# Binding a DUF6883 domain with a minibinder

A lysine projects from a helix of the target, a DUF6883 domain-containing protein from Solirubrobacterales, and meets two aspartates of a 71-residue minibinder. All structures and binding effects described here are computed by a predictive model, not measured.

Target sequence: MSWPPIVGDRLPRAAEAFGITEKLVTYSLNIDHPDGGPKAKGFEQILGITLADVDHLAKTLCREVLDAVITNVRDNAPFGFVCGVRLPVTGLRERSDRVIVIQTAWHLEHADDRPRLVTAYISG

Starting binder: MEKPKLLKYFYDKQDELHIFEIEYKGEIWYVWVNENGQLLIFSAGDPYDVTFDSDIEDVKQVIKLVKEVLN

A model of the two together, with the target as the first chain:
């Protein structure tokens, strides 16, 4: 994969993506986080996914990111790039008949780095 | 006639989202608007009333307030 990352390419080193469970616990599924709380409410109300389901959501993101295509790239100089990737997620329990697209963002600080999850939220 | 009331608004710089919490008809409505003007709307009082671009009159009233704030 050449540097910088390019819209239309796959996420570099997607199989080695990291920081997923940590970001989900501390931010995206954390109802009490000042910026992440609304996103946690979205996961709960739209997909029935809460902090108790974090291992399920992390596993889903790890699987889905392998084949995902970069849809946007933000220059984060001098700290590399943040790549947007849209991933399908199926809801749980009463929401198991829903599949919705999750916007995710992945930080690549240097060429050949593993992508680190920066954010995940339900999108339109 | 009850009008939507803005409870909270902030701009999430990380994700480039306008985030609203709006009280209307006894419910809390959550509205996220991206920089392209696309909306995600949902309400805590109806777990299946998750949509984008609804024809529902109550949803239209909530969106009206959102548009007034973003003007």
């Amino acid at each position: 994969m050449s540097w910088p990352p390019i819209v239309g390419d796959r996420l570099p080193r997607a199989a080695e993506a990291f920081g997923i469970t940590e970001k989900l616990v501390t931010y995206s599924l954390n109802i009490d986080h000042p910026d992440g709380g609304p996103k946690a409410k979205g996961f709960e109300q739209i997909l029935g996914i809460t902090l108790a389901d974090v291992d399920h959501l992390a596993k889903t993101l790890c699987r889905e990111v392998l084949d995902a295509v970069i849809t946007n790239v933000r220059d984060n100089a001098p700290f590399g790039f943040v790549c947007g990737v849209r991933l399908p997620v199926t809801g749980l329990r009463e929401r198991s008949d829903r599949v919705i697209v999750i916007q995710t963002a992945w930080h690549l600080e240097h060429a050949d780095d593993r992508p680190r999850l920066v954010t995940a939220y339900i999108s339109g | 006639m009850e009008k939507p009331k803005l409870l909270k608004y902030f701009y999430d710089k990380q994700d480039e989202l306008h985030i609203f919490e709006i009280e209307y008809k006894g419910e809390i409505w959550y509205v996220w608007v991206n920089e392209n003007g696309q909306l995600l709307i949902f309400s805590a009082g109806d777990p299946y009333d998750v949509t984008f671009d609804s024809d529902i009159e109550d949803v239209k009233q909530v969106i009206k307030l959102v548009k007034e704030v973003l003007n």

The lysine is target K39, and its partners are binder D12 and D15. Nearby, the binder's strands cover target P38, K41, G42, Q45 and I46 on the helix, along with Y121 and I122 on a strand. Each variant carries one mutation and is compared with the reference, the best design so far.

## The rim and the loops

What does D49->I do at a position in the binder's fifth strand that only grazes target R98? It is predicted to be neutral, so the reference stays. Isoleucine packs on target I46 and I100, and binder P47 reaches target Q45, but binder Q14 loses target V118. The added nonpolar contact brings no evident net gain.

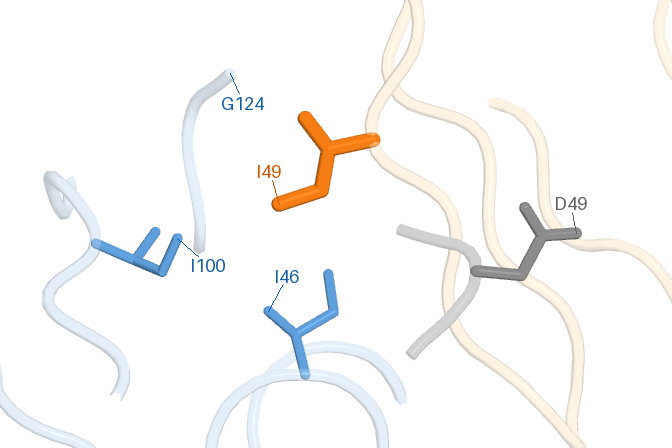
D49->I near target I46, I100 and G124, with the old binder laid onto the new pose, the old side chain gray, the new one orange and target residues blue. These views use one predicted model apiece and draw its polar contacts as dashes; a bond that most other predictions lack is treated as absent in the text.

How does A44->G affect a binder loop whose backbone hydrogen-bonds to target Q45? The variant is predicted to bind much more tightly and becomes the reference. The hydrogen bond persists and binder L40 loses target I46, so contacts do not explain the gain. Glycine may allow a backbone shape that is awkward for residues with side chains.

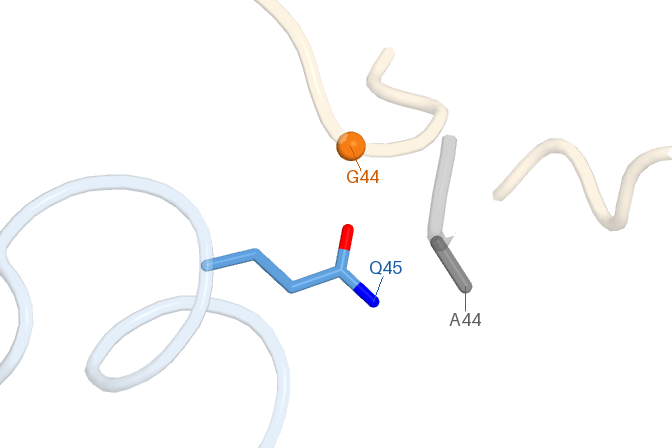
A44->G beside target Q45.

Binder Q14, in another loop, hydrogen-bonds to target Y27 and rests on V118. What follows from Q14->V? It ranks far lower. Valine merely brushes target Y27, R74 and T119, although binder E16 gains a salt bridge to R74. A short, branched side chain probably lacks glutamine's reach, and it cannot form hydrogen bonds.

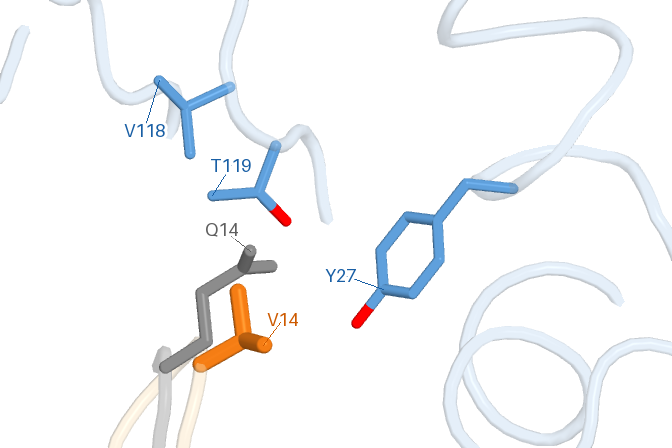
Q14->V with target Y27, V118 and T119.

What happens with P47->Y, where the binder's fifth-strand proline touches target I46? The mutation is predicted to be beneficial and is carried forward. Tyrosine keeps I46 and adds target R98 and I100. Its broad ring plausibly suits a surface made of two isoleucines and the long stem of an arginine.

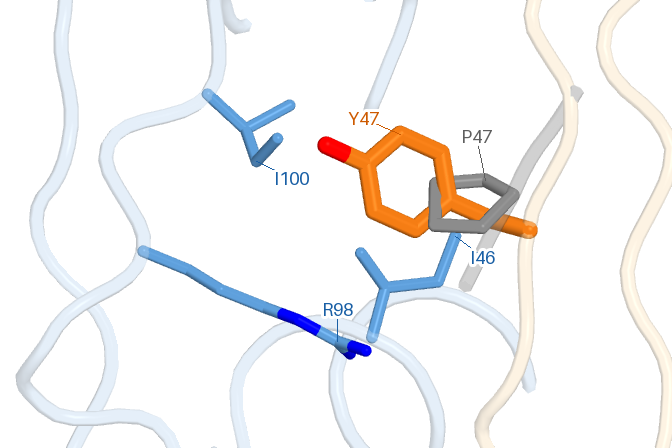
P47->Y with target I46, R98 and I100.

In this reference, binder Q14 lies against target V118. How does Q14->N compare? It is a poorer predicted binder. Asparagine retains the amide but is one carbon shorter and holds no steady target contact. Together with the valine result, this suggests that length matters here.

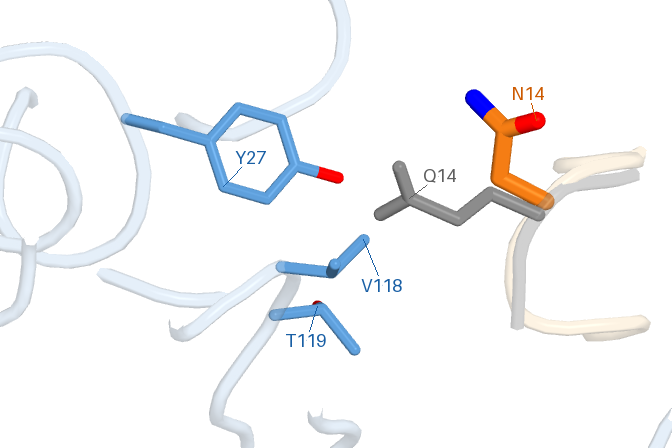
Q14->N with target Y27, V118 and T119.

## Along the target helix

Does E21->N matter, in the binder's second strand, where glutamate has no lasting target contact? Predicted binding is essentially unchanged. Asparagine also stays clear, while binder F10 loses target D35 and binder Q14 loses target V118. Neither those contacts nor this charge seems essential.

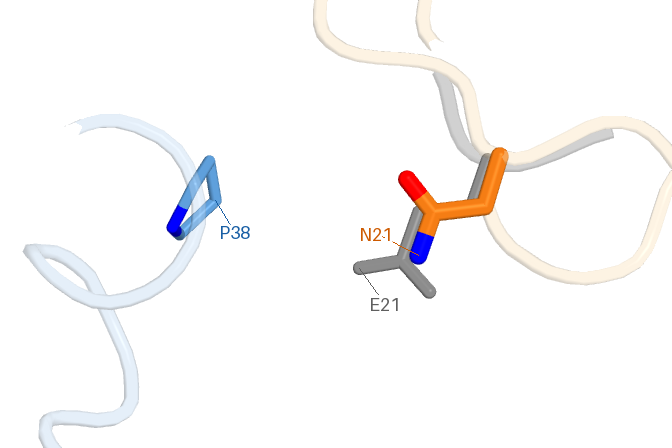
E21->N near target P38.

Binder D12, on the first strand, forms a salt bridge with target K39. What is the effect of D12->N? The variant comes out far behind in the prediction. Asparagine hydrogen-bonds to target Y27, and binder Q14 bonds to the backbone of target V118, but the salt bridge is gone. Since the two side chains are so similar in shape, the lost charge is the likely cause.

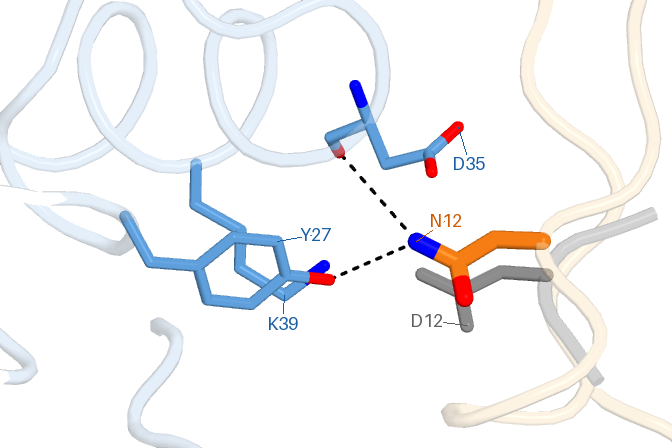
D12->N with target Y27, D35 and K39.

What about S43->H, at a fourth-strand binder serine that scarcely meets target Q45? It ranks level with the reference and is not kept. Histidine makes the same glancing contact, so its extra bulk probably lies outside the interface.

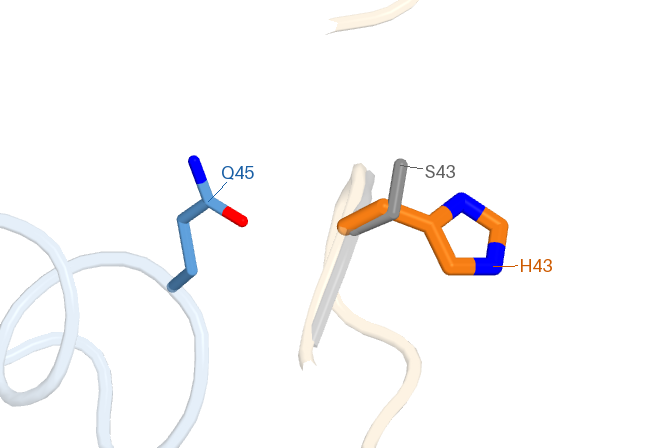
S43->H beside target Q45.

How does E21->D change things, shortening the binder glutamate that stays off the target? This mutation is predicted to be neutral. Aspartate just brushes target K41, while binder Q14 and W32 lose target V118 and I122, respectively. Both substitutions at position 21 suggest a tolerant, peripheral site.

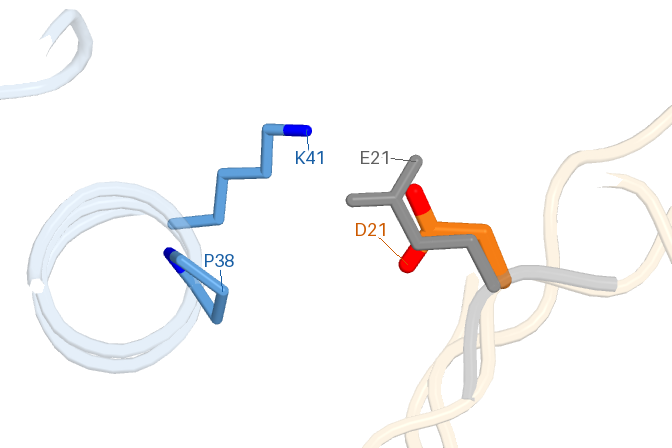
E21->D with target P38 and K41.

Binder G44 holds its backbone hydrogen bond to target Q45. Where does G44->T place the design? It ranks lower. The bond disappears, leaving only faint contact with Q45. Threonine's branched side chain may restrict the loop, consistent with glycine also outranking alanine.

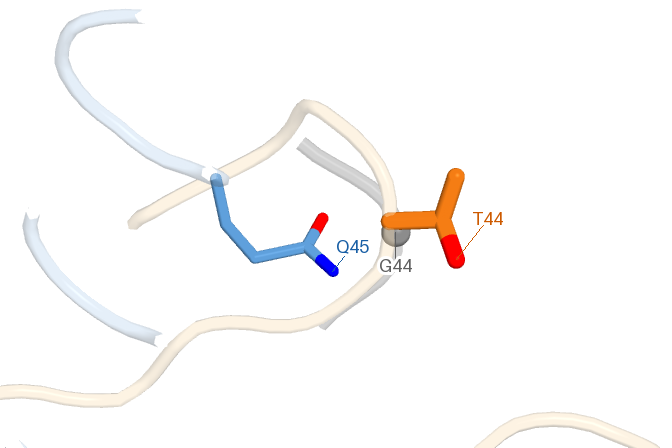
G44->T beside target Q45.

## Around the target's K39 and Y121

Binder L17, on the second strand, packs against target Y121. What does L17->V bring? The variant is predicted to bind more weakly. Valine has no steady target contact, and binder D15 loses a hydrogen bond to target Y27. Binder K8, D12 and Y30 gain contacts with target P34, Y27 and P38, respectively, but these apparently cannot offset a side chain too short to reach the ring.

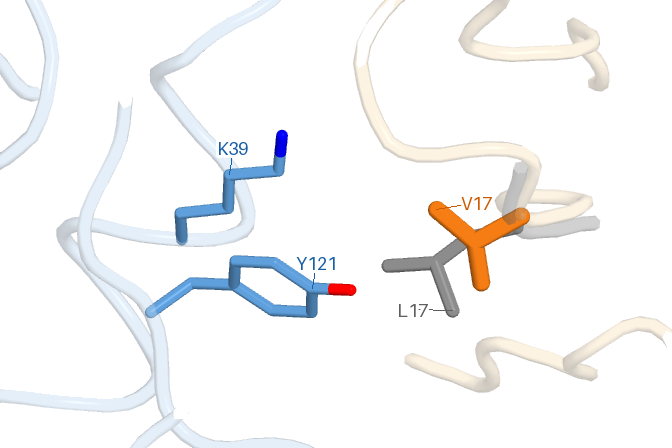
L17->V with target K39 and Y121.

The binder's loop residue D15 makes a salt bridge to target K39, hydrogen-bonds to Y27 and T119, and packs on T119 and Y121. How does D15->F fare? It is predicted to be strongly deleterious. The model cannot place this variant reliably, so no new contacts can be assigned. Phenylalanine offers neither charge nor hydrogen bonds, and it probably crowds this polar spot.

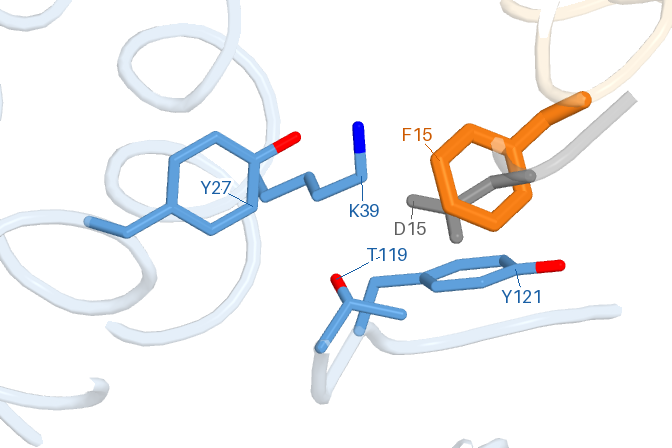
D15->F with target Y27, K39, T119 and Y121.

What if the same aspartate, with the same partners, undergoes D15->Y? This variant also ranks far lower, and its binding arrangement is uncertain. A hydroxyl on a large ring seems no substitute for a compact carboxylate, though these two variants cannot separate the effects of size and charge.

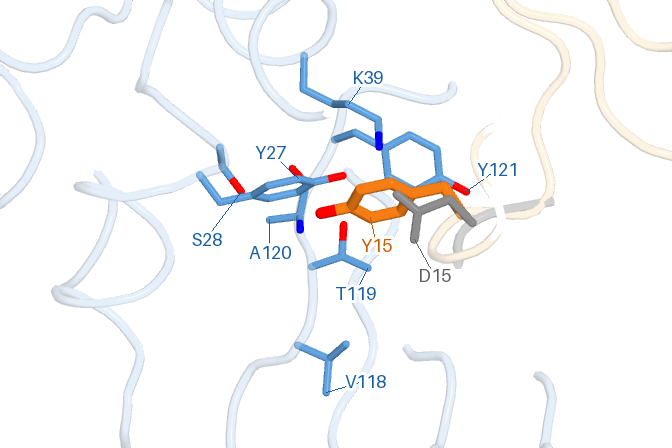
D15->Y laid onto the earlier design's pose, with target Y27, K39, T119 and Y121 among the residues drawn.

## The binder's sheet face

Binder L40, in the fourth strand, lies against target I46 and I122. What comes of L40->P? The result is a much poorer predicted binder. Proline trades both isoleucines for target S123, and binder Y47 loses target R98, while binder D12 and W32 gain hydrogen bonds to target Y27 and the I122 backbone. Lost packing may be compounded by strand distortion, since proline lacks a backbone NH.

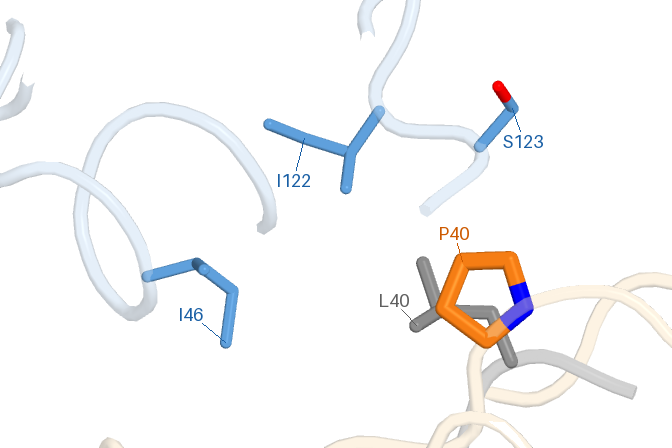
L40->P with target I46, I122 and S123.

How does D12->Y play out at the binder's first-strand salt bridge to target K39? It comes out far behind in the prediction, with no dependable placement on the target. Like asparagine, tyrosine removes the negative charge, and its bulk may add a clash.

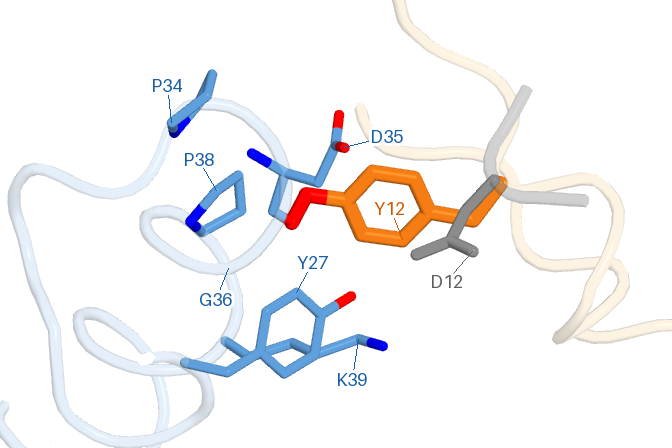
D12->Y with target Y27, D35, P38 and K39 among the residues drawn.

What does L17->W do to the binder leucine resting on target Y121? The variant is predicted to bind far more weakly. Tryptophan both packs on Y121 and hydrogen-bonds to it. Binder D15 and Y30 add packing on target K39 and Q45, and binder Q14 loses target V118. These contacts do not explain the drop, but with valine also behind, the site may fit only a medium-sized side chain.

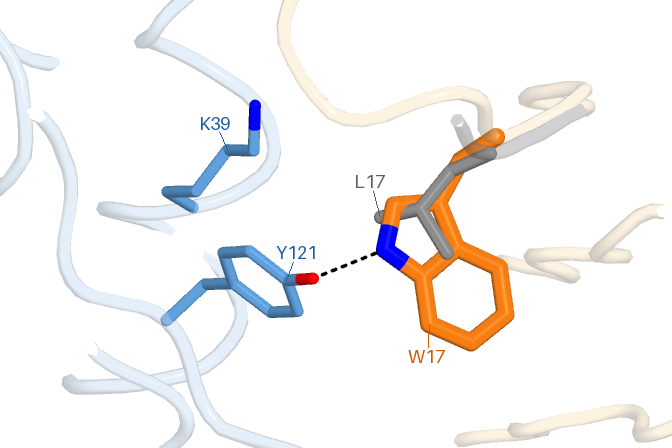
L17->W with target K39 and Y121.

Binder F42, in the fourth strand, covers target K41, G42, Q45 and I46. What difference does F42->Y make? It ranks far lower. Tyrosine hydrogen-bonds to the backbone of target P38 and G42 but stops packing on Q45, and the surrounding contacts shift as they do with L17->V. The ring lies close to the helix, so fitting in a hydroxyl may displace it and cost more than the new bonds return.

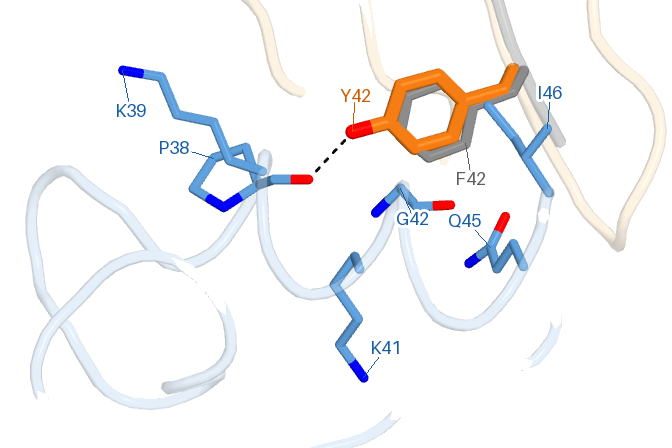
F42->Y with target P38, K39, K41, G42, Q45 and I46.

Binder W32, on the third strand, touches target P38, K39, Y121 and I122. How does W32->F compare? It is predicted to bind more tightly and becomes the reference. Phenylalanine keeps only P38 and K39, while binder D12 gains a hydrogen bond to target Y27 and binder Y30 packs on target P38. Both additions also occur in lower-ranking variants, so they cannot explain the gain alone. The smaller ring may let the sheet settle more comfortably against the helix.

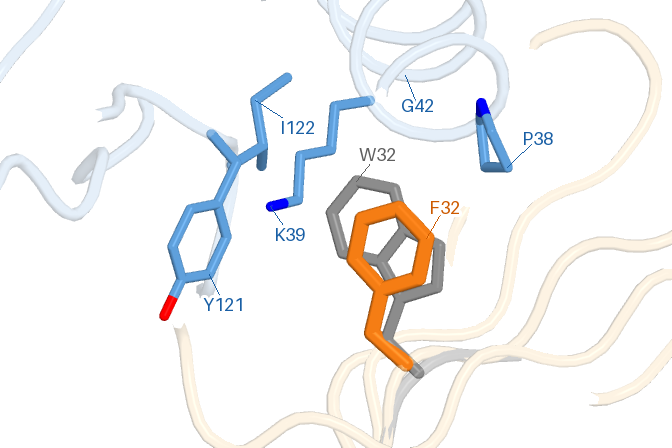
W32->F with target P38, K39, G42, Y121 and I122.

## The interface as a whole

The best design combines A44->G, P47->Y and W32->F. It ranks far higher than the start, and its interface is predicted with confidence.

Final binder: MEKPKLLKYFYDKQDELHIFEIEYKGEIWYVFVNENGQLLIFSGGDYYDVTFDSDIEDVKQVIKLVKEVLN

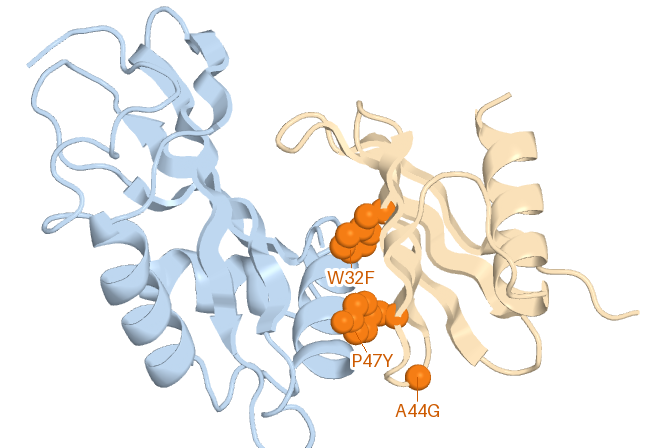
The final complex, with the target pale blue, the binder pale orange and side chains that differ from the start as orange spheres.

The predictions favor aspartates at binder positions 12 and 15, both paired with target K39, and glutamine over shorter residues at 14. They favor closely fitted nonpolar side chains around this polar center: leucine at 17 against target Y121, leucine at 40 against target I46 and I122, and phenylalanine at 32 and 42 against the helix. At the rim, they prefer glycine at binder 44 beside target Q45, and tyrosine at 47 over target I46, R98 and I100. Binder positions 21, 43 and 49 tolerate the substitutions tried.

The predictions argue against removing either charge at target K39, shrinking or enlarging binder L17, adding a hydroxyl to binder F42, placing proline at 40, or giving 44 a side chain. Extra contacts alone do not ensure tighter predicted binding on this target, where charge and fit appear to matter more.